# Varying a nanobody against Parabacteroides structural protein P5

Target, from structural protein P5: MAKQPRGIRNNNPGNIRNSERNDWNGEVSKADKKDQAFEEFKTMADGVRAMMLLLQKYQRSYNLHTVKELVERWAPRNENNTAAYVRTVCKEMQMPECCGLDLTDKGTMCALVDAMCYVENGVHIDMADIEAGWEKM

Starting nanobody: QLQLVESGGGLVQPGGSLRLSCEASGSTFSIAAMAWYRQAPGKQRELVAWISSTEYKFYADSVKGRFTISRDNAKNTVYLQMNSLRPEDTAIYYCAAYSPTGRRWELHWGKGTPVTVSS

Co-folded model of the target and the binder:
């Protein structure tokens, strides 16, 4: 329990940052939150749904389509770490970083989230939780 | 479980055309992105084209303008029309799609169909 990755412990497998400006469906109440920097969700499916909605917003609102573009927006902090993130996601998906994605396609979104959550947490998220996140949108 | 069966490969002269077909069976075809990959002898498998369930399309630079990917959801089939073929297009062509297999969302592959472009 104390040794779980932060994203797993928080039911926040994408490690979405905590923000007073965002009210996510399924997040833990402010009174019960224990992590000041990152969001906490009631269930893993809630955390996956939030991740999927944010990725779709990136595509719809910022015209970001490729693995490279999406990951650079998701994790912009360190160019070397971001490049390694992109390479790992592309390896997991078996997809070139410049291939445009359609995130309204369930299989594509689920594969992307599966790969990104692996990078974020060092473990893959349960396939059933990924599907449940999609279905909750 | 998703099953993918490719057909339409063969021997063709440079400048010729072939049409590859991939017939899918399984519960998820109408909502799945479909792709063609290829693998030449001694090389890594590479993406040729993707088509999403909403017909968004992507092509590798090496085939743009010559190859067209399309799908027919009523027939559970994705196609690759290959025109102006070159010897460098010689490869085994694989159909692929993301589907749940075992414990993950990962690519499921067909058996491949060989294409040879030579004089």

The site combines a target loop, where Met95, Pro96 and Cys99 precede the acidic Asp102 and Asp105, with a helical surface around Gly107 and Ala111. The binder's CDR2 and framework meet the loop, while CDR3 reaches the helices.

All structures and binding outcomes here come from computation, not measurement. Numbering is sequential along each chain and follows no antibody scheme. Each round mutates the working design, the best binder so far, and its mutations are discarded unless stated otherwise.

## Round 1

Binder Tyr98 hydrogen-bonds to the backbone of target Met93 amid nonpolar contacts, and Leu107 rests on target Gln94. Are Tyr98Asp and Leu107Gln expected to increase affinity?

No; a large decrease is expected, and no reliable binding pose emerges. Aspartate may be costly to bury against this nonpolar patch.

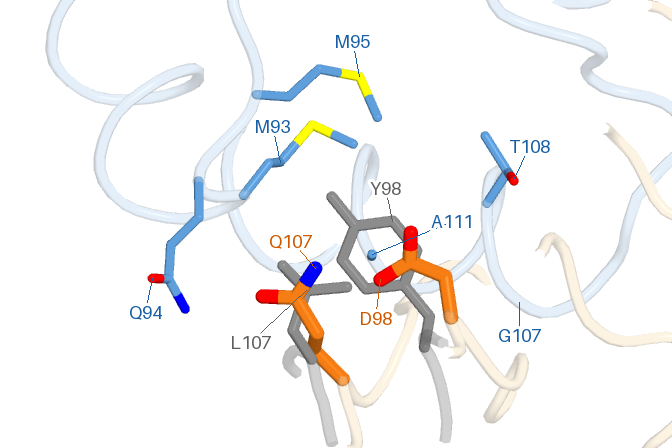
Tyr98Asp and Leu107Gln overlaid on the earlier pose near target Met93 and Gln94, with old side chains gray, new ones orange and target residues blue. Throughout, dashed lines are the polar contacts of just the one model drawn; the text counts only contacts that most of the models share.

## Round 2

Binder Ala32 and Gly102 only graze target Asp105 and Met127, respectively. If Ala32Ser and Gly102Pro were made, would binding suffer?

No, predicted binding actually improves, and both mutations are kept. Ser32 hydrogen-bonds to target Asp105 and the Gly107 backbone, while Pro102 remains peripheral. The hydroxyl may anchor CDR1, though proline could also help by stiffening CDR3.

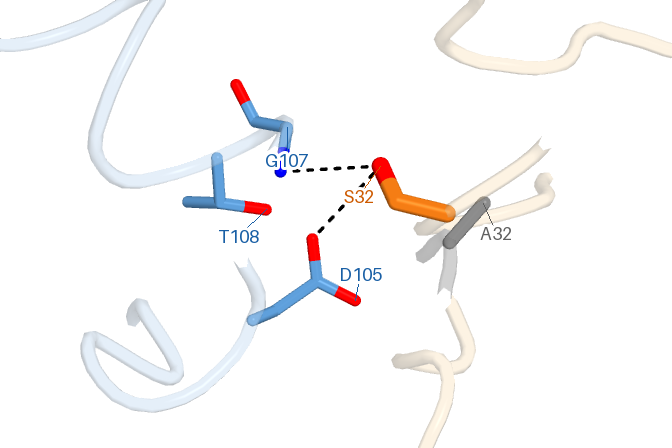
Ala32Ser beside target Asp105 and Gly107.

## Round 3

Binder Ala33 hydrogen-bonds through its backbone to target Asp105, and Leu107 touches target Gln94. Do Ala33Arg and Leu107Tyr make a better binder?

No, a far worse one is predicted. Both contacts survive, Arg33 reaches target Met95, and Tyr107 adds a backbone hydrogen bond to target Gln94. These contacts do not explain the drop.

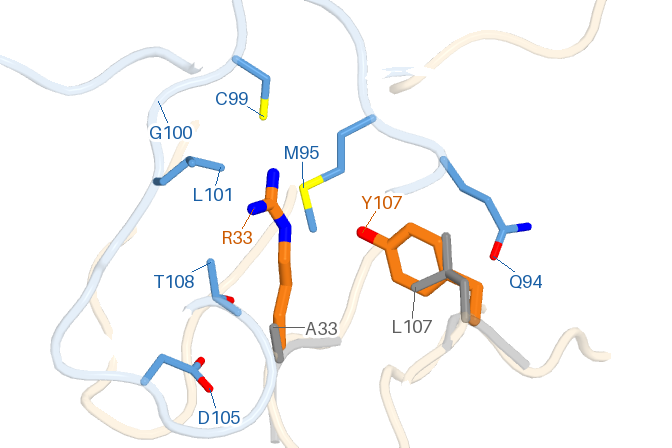
Ala33Arg and Leu107Tyr with target Gln94, Met95 and Asp105.

## Round 4

Binder Ser32 hydrogen-bonds to target Asp105 and Gly107, and Thr54 to target Asp102. Are Ser32Thr and Thr54Ile expected to raise affinity?

No; a steep fall is expected. Thr32 merely brushes serine's partners, and Ile54 touches target Asp102 without bonding. Threonine's extra methyl may misplace its hydroxyl, while isoleucine has no hydroxyl to offer.

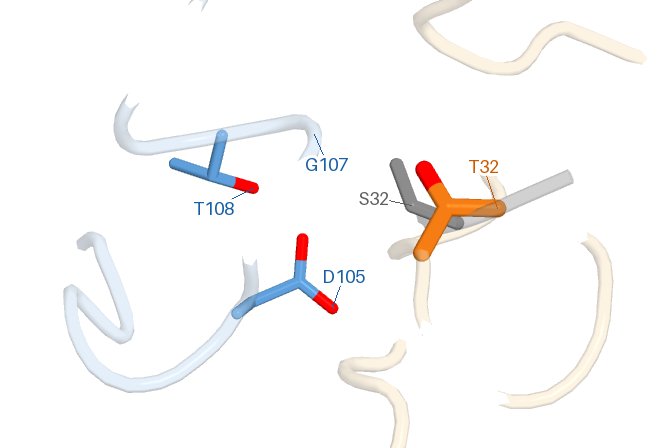
Ser32Thr beside target Asp105 and Gly107.

## Round 5

Binder Ser52 hydrogen-bonds to target Asp102, and Phe58 covers target Cys98 and Cys99. Binder Trp105 lies along target Lys106, Gly107 and Cys110 and hydrogen-bonds to Glu131. Would binding suffer with Ser52Arg, Phe58Trp and Trp105Gln?

Yes, predicted binding suffers badly, leaving no dependable pose. Crowding in CDR2 and loss of the CDR3 ring are both plausible causes.

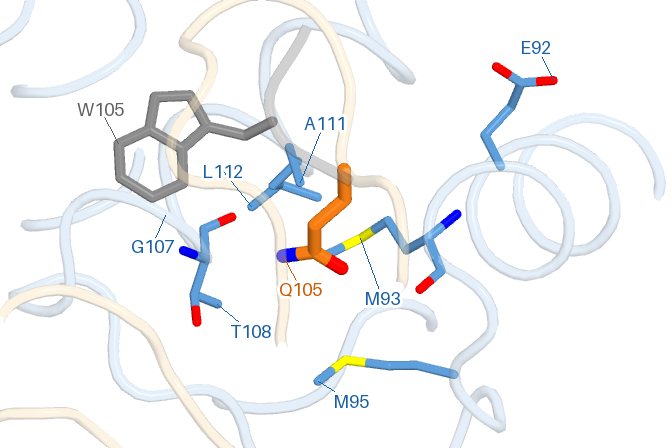
Trp105Gln overlaid on the earlier pose, with target Gly107 and Ala111.

## Round 6

Binder Ala33 has its backbone bond to target Asp105, while Arg104 forms a salt bridge with target Glu92 and a hydrogen bond with His124. Do Ala33Gln and Arg104Gln improve the binder?

No, it is predicted to be much worse and cannot be placed with confidence. Position 33 may lack room, or the lost charge may matter.

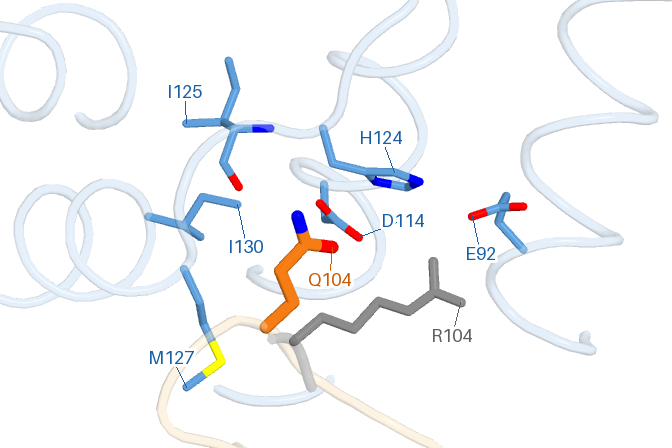
Arg104Gln overlaid on the earlier pose near target Glu92 and His124.

## Round 7

Binder Ser32 bonds to target Asp105 and Gly107, Pro102 skims target Met127, and Trp105 covers the target helix around Cys110. Should Ser32Arg, Pro102Ile and Trp105Arg increase affinity?

No; a large decrease is expected, with the pose uncertain. Arginine is probably too long to replace serine and a poor match for tryptophan's broad ring.

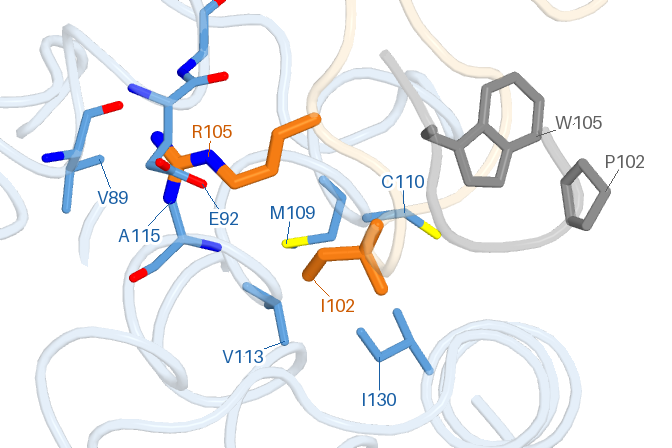
Trp105Arg and Pro102Ile overlaid on the earlier pose, with target Cys110 and Ile130.

## Round 8

Binder Ser52 and Arg104 engage target Asp102 and Glu92, respectively. If Ser52Arg and Arg104Gln were made, would binding suffer?

Yes, severely, according to the prediction, and no convincing complex forms. Although arginine complements an acid in charge, it may not fit where serine sits. Glutamine also cannot form a salt bridge.

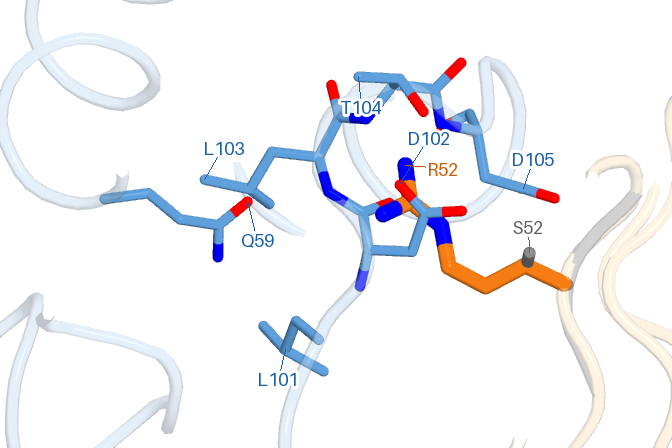
Ser52Arg overlaid on the earlier pose near target Asp102 and Asp105.

## Round 9

Binder Tyr56 touches target Gly100 and Asp102, and Tyr98 bonds to target Met93 and touches Ala111. Binder Ser99 has no lasting contact. Do Tyr56Gly, Tyr98Leu and Ser99Ala make a better binder?

Yes, they are predicted to, and all three are kept. Leu98 settles against target Gly107 and Thr108, while Gly56 and Ala99 make no persistent contact. Leucine may suit the helix better, but its effect is not isolated. The binder also loses the Ala33 bond and Arg104 salt bridge, so contacts explain the gain poorly.

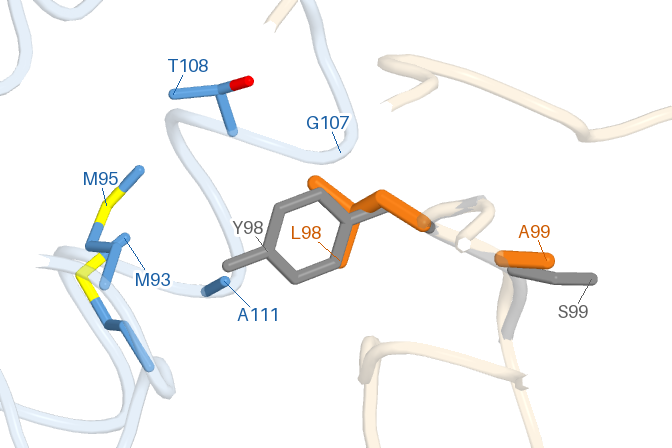
Tyr98Leu and Ser99Ala with target Gly107 and Thr108.

## Round 10

Binder Phe58 covers target Cys98 and Cys99, and Trp105 spans target Cys110 and Glu131. Are Phe58Val and Trp105Ile expected to increase affinity?

No; a large loss is expected, without a trustworthy pose. Both replacements are hydrophobic, which suggests that at least one position needs more, perhaps a ring's reach or tryptophan's hydrogen bond.

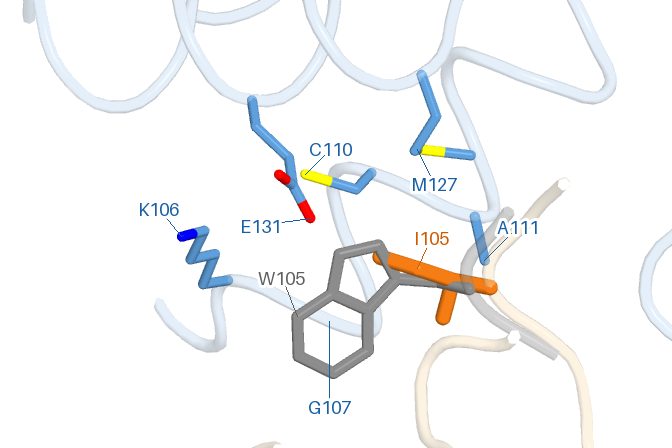
Trp105Ile with target Cys110, Met127 and Glu131.

## Round 11

Binder Ser32 bonds to target Asp105 and Gly107, and Leu98 meets target Gly107 and Thr108. Would Ser32Tyr and Leu98Asp hurt binding?

Yes, modelled binding suffers greatly, and the pose is unresolved. Tyrosine may overfill serine's space, and aspartate again puts charge where nonpolar packing seems preferred.

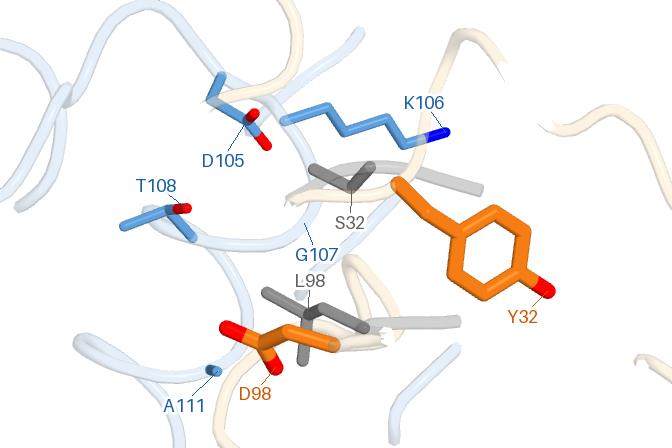
Leu98Asp and Ser32Tyr overlaid on the earlier pose near target Asp105 and Thr108.

## Round 12

Binder Trp50 lies against target Met95 and Cys99, while Gly56 has no regular partner. Do Trp50Tyr and Gly56Tyr make a better binder?

Yes, a better one is predicted, and it becomes the working design. Tyr50 keeps both contacts, adds target Leu101, and hydrogen-bonds to target Thr108 and the Asp102 backbone. The restored Tyr56 covers target Gly100 through Asp102, and binder Ala33 regains its backbone bond. Added hydrogen bonding and wider loop coverage may both contribute.

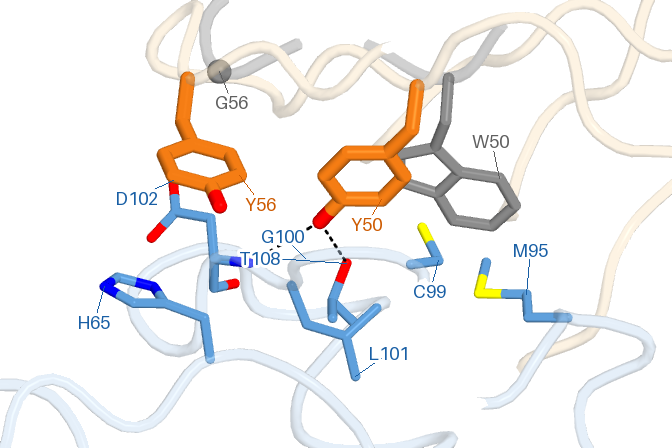
Trp50Tyr and Gly56Tyr with target Leu101, Asp102 and Thr108.

## Round 13

Binder Ser32 bonds to target Asp105 and Gly107, Phe58 covers target Cys98 through Gly100, and Arg103 grazes target Met127. Should Ser32His, Phe58Lys and Arg103Ile raise affinity?

No; a decrease is expected. His32 loses the hydrogen bonds, Lys58 retains only target Gly100, and Ile103 stays marginal. The first two changes are the likelier causes.

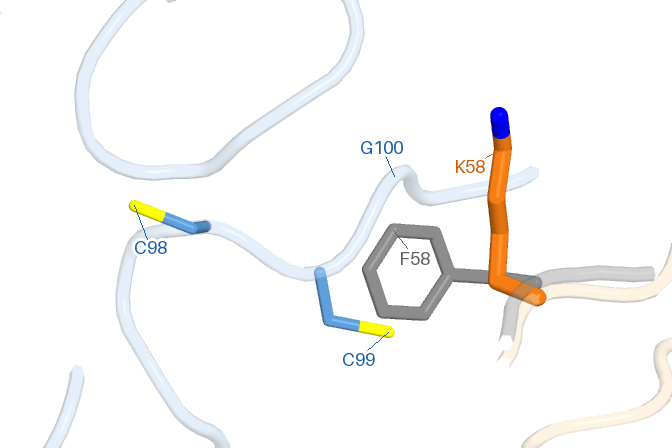
Phe58Lys beside target Cys98, Cys99 and Gly100.

## Round 14

Binder Ser32 hydrogen-bonds to target Asp105 and Gly107, and Ser52 to target Asp102. If Ser32Ala and Ser52Thr were made, would binding suffer?

Yes, computed binding falls sharply. Thr52 preserves serine's contacts, but Ala32 disengages and neighboring Ala33 loses its backbone bond. This points to the missing hydroxyl at 32, although threonine's bulk could contribute.

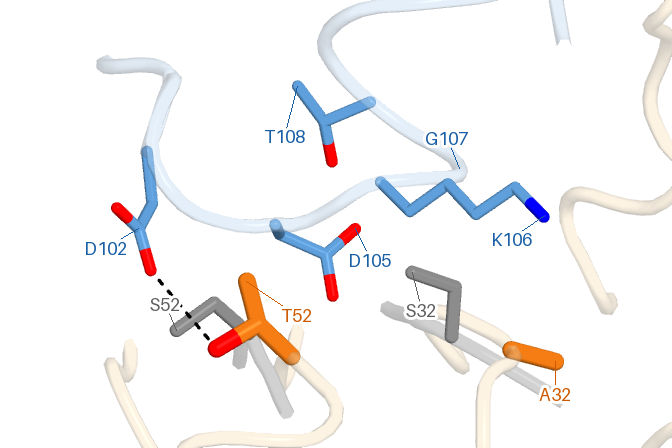
Ser52Thr and Ser32Ala with target Asp102, Asp105 and Gly107.

## Round 15

Binder Ala33 bonds to target Asp105, Tyr50 links the target loop to Thr108, and Tyr56 covers target Gly100 through Asp102. Do Ala33Asn, Tyr50Trp and Tyr56Phe improve the binder?

No, the prediction is far worse. Phe56 packs as tyrosine did, but Trp50 retains only target Met95. Asn33 hydrogen-bonds to target Asp105 and Thr108, while binder Ser32 loses its bonds. The new bonds apparently cannot repay the losses at 32 and 50.

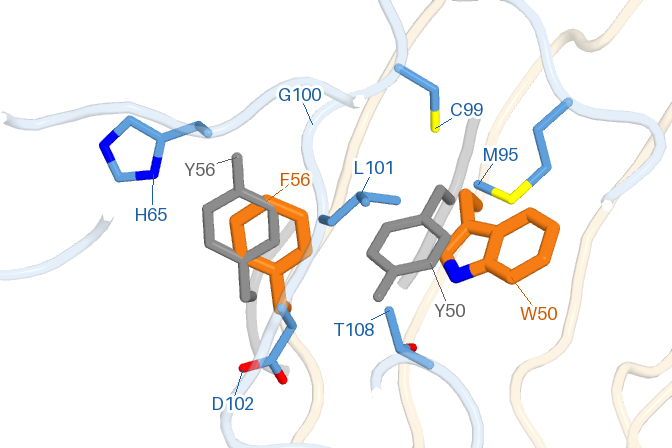
Tyr50Trp and Tyr56Phe with target Met95, Asp102 and Thr108.

## Round 16

Binder Thr54 hydrogen-bonds to target Asp102, and Leu98 rests on target Gly107 and Thr108. Are Thr54Tyr and Leu98Tyr expected to increase affinity?

No; a decrease is expected. Tyr54 trades its bond for contact with target Thr104. Tyr98 bonds to the target's Met93 backbone and touches Met95 and Ala111. Losing either the Asp102 bond or leucine's fit could be responsible.

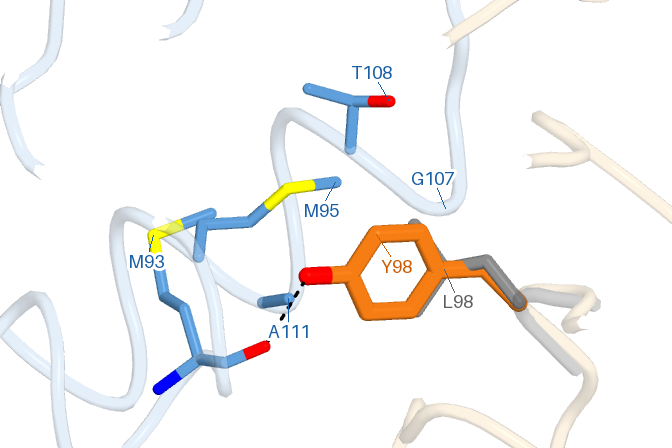
Leu98Tyr with target Met93, Met95 and Ala111.

## What the target wants

The best design overall comes from round 12: QLQLVESGGGLVQPGGSLRLSCEASGSTFSISAMAWYRQAPGKQRELVAYISSTEYKFYADSVKGRFTISRDNAKNTVYLQMNSLRPEDTAIYYCAALAPTPRRWELHWGKGTPVTVSS

It carries Ala32Ser, Trp50Tyr, Tyr98Leu, Ser99Ala and Gly102Pro. It is predicted to bind far better than the start, with a confidently modelled interface.

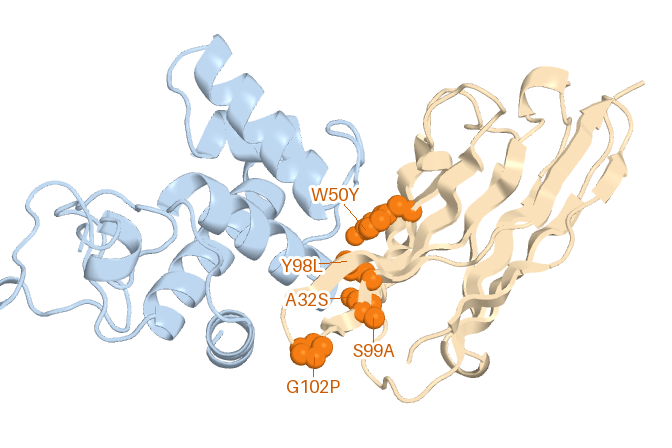
The final complex, with the target pale blue, the binder pale orange and side chains that differ from the start as orange spheres.

Because mutations always came in groups, preferences at single positions are inferences. The predictions favor small hydroxyl side chains facing target Asp102 and Asp105: serine at binder positions 32, 52 and 53, and threonine at 54, with a compact alanine at 33. Over the target loop they favor the binder's aromatic Tyr50, Tyr56 and Phe58, supported by framework Tyr37 and Leu47. Against the helices they favor nonpolar Leu98, broad Trp105 and positive Arg104, which pairs with target Glu92.

The predictions argue against enlarging binder positions 32, 33 or 52, removing the hydroxyl at 32, placing bulky residues at 54, putting an acid at 98, or giving up the rings at 58 and 105.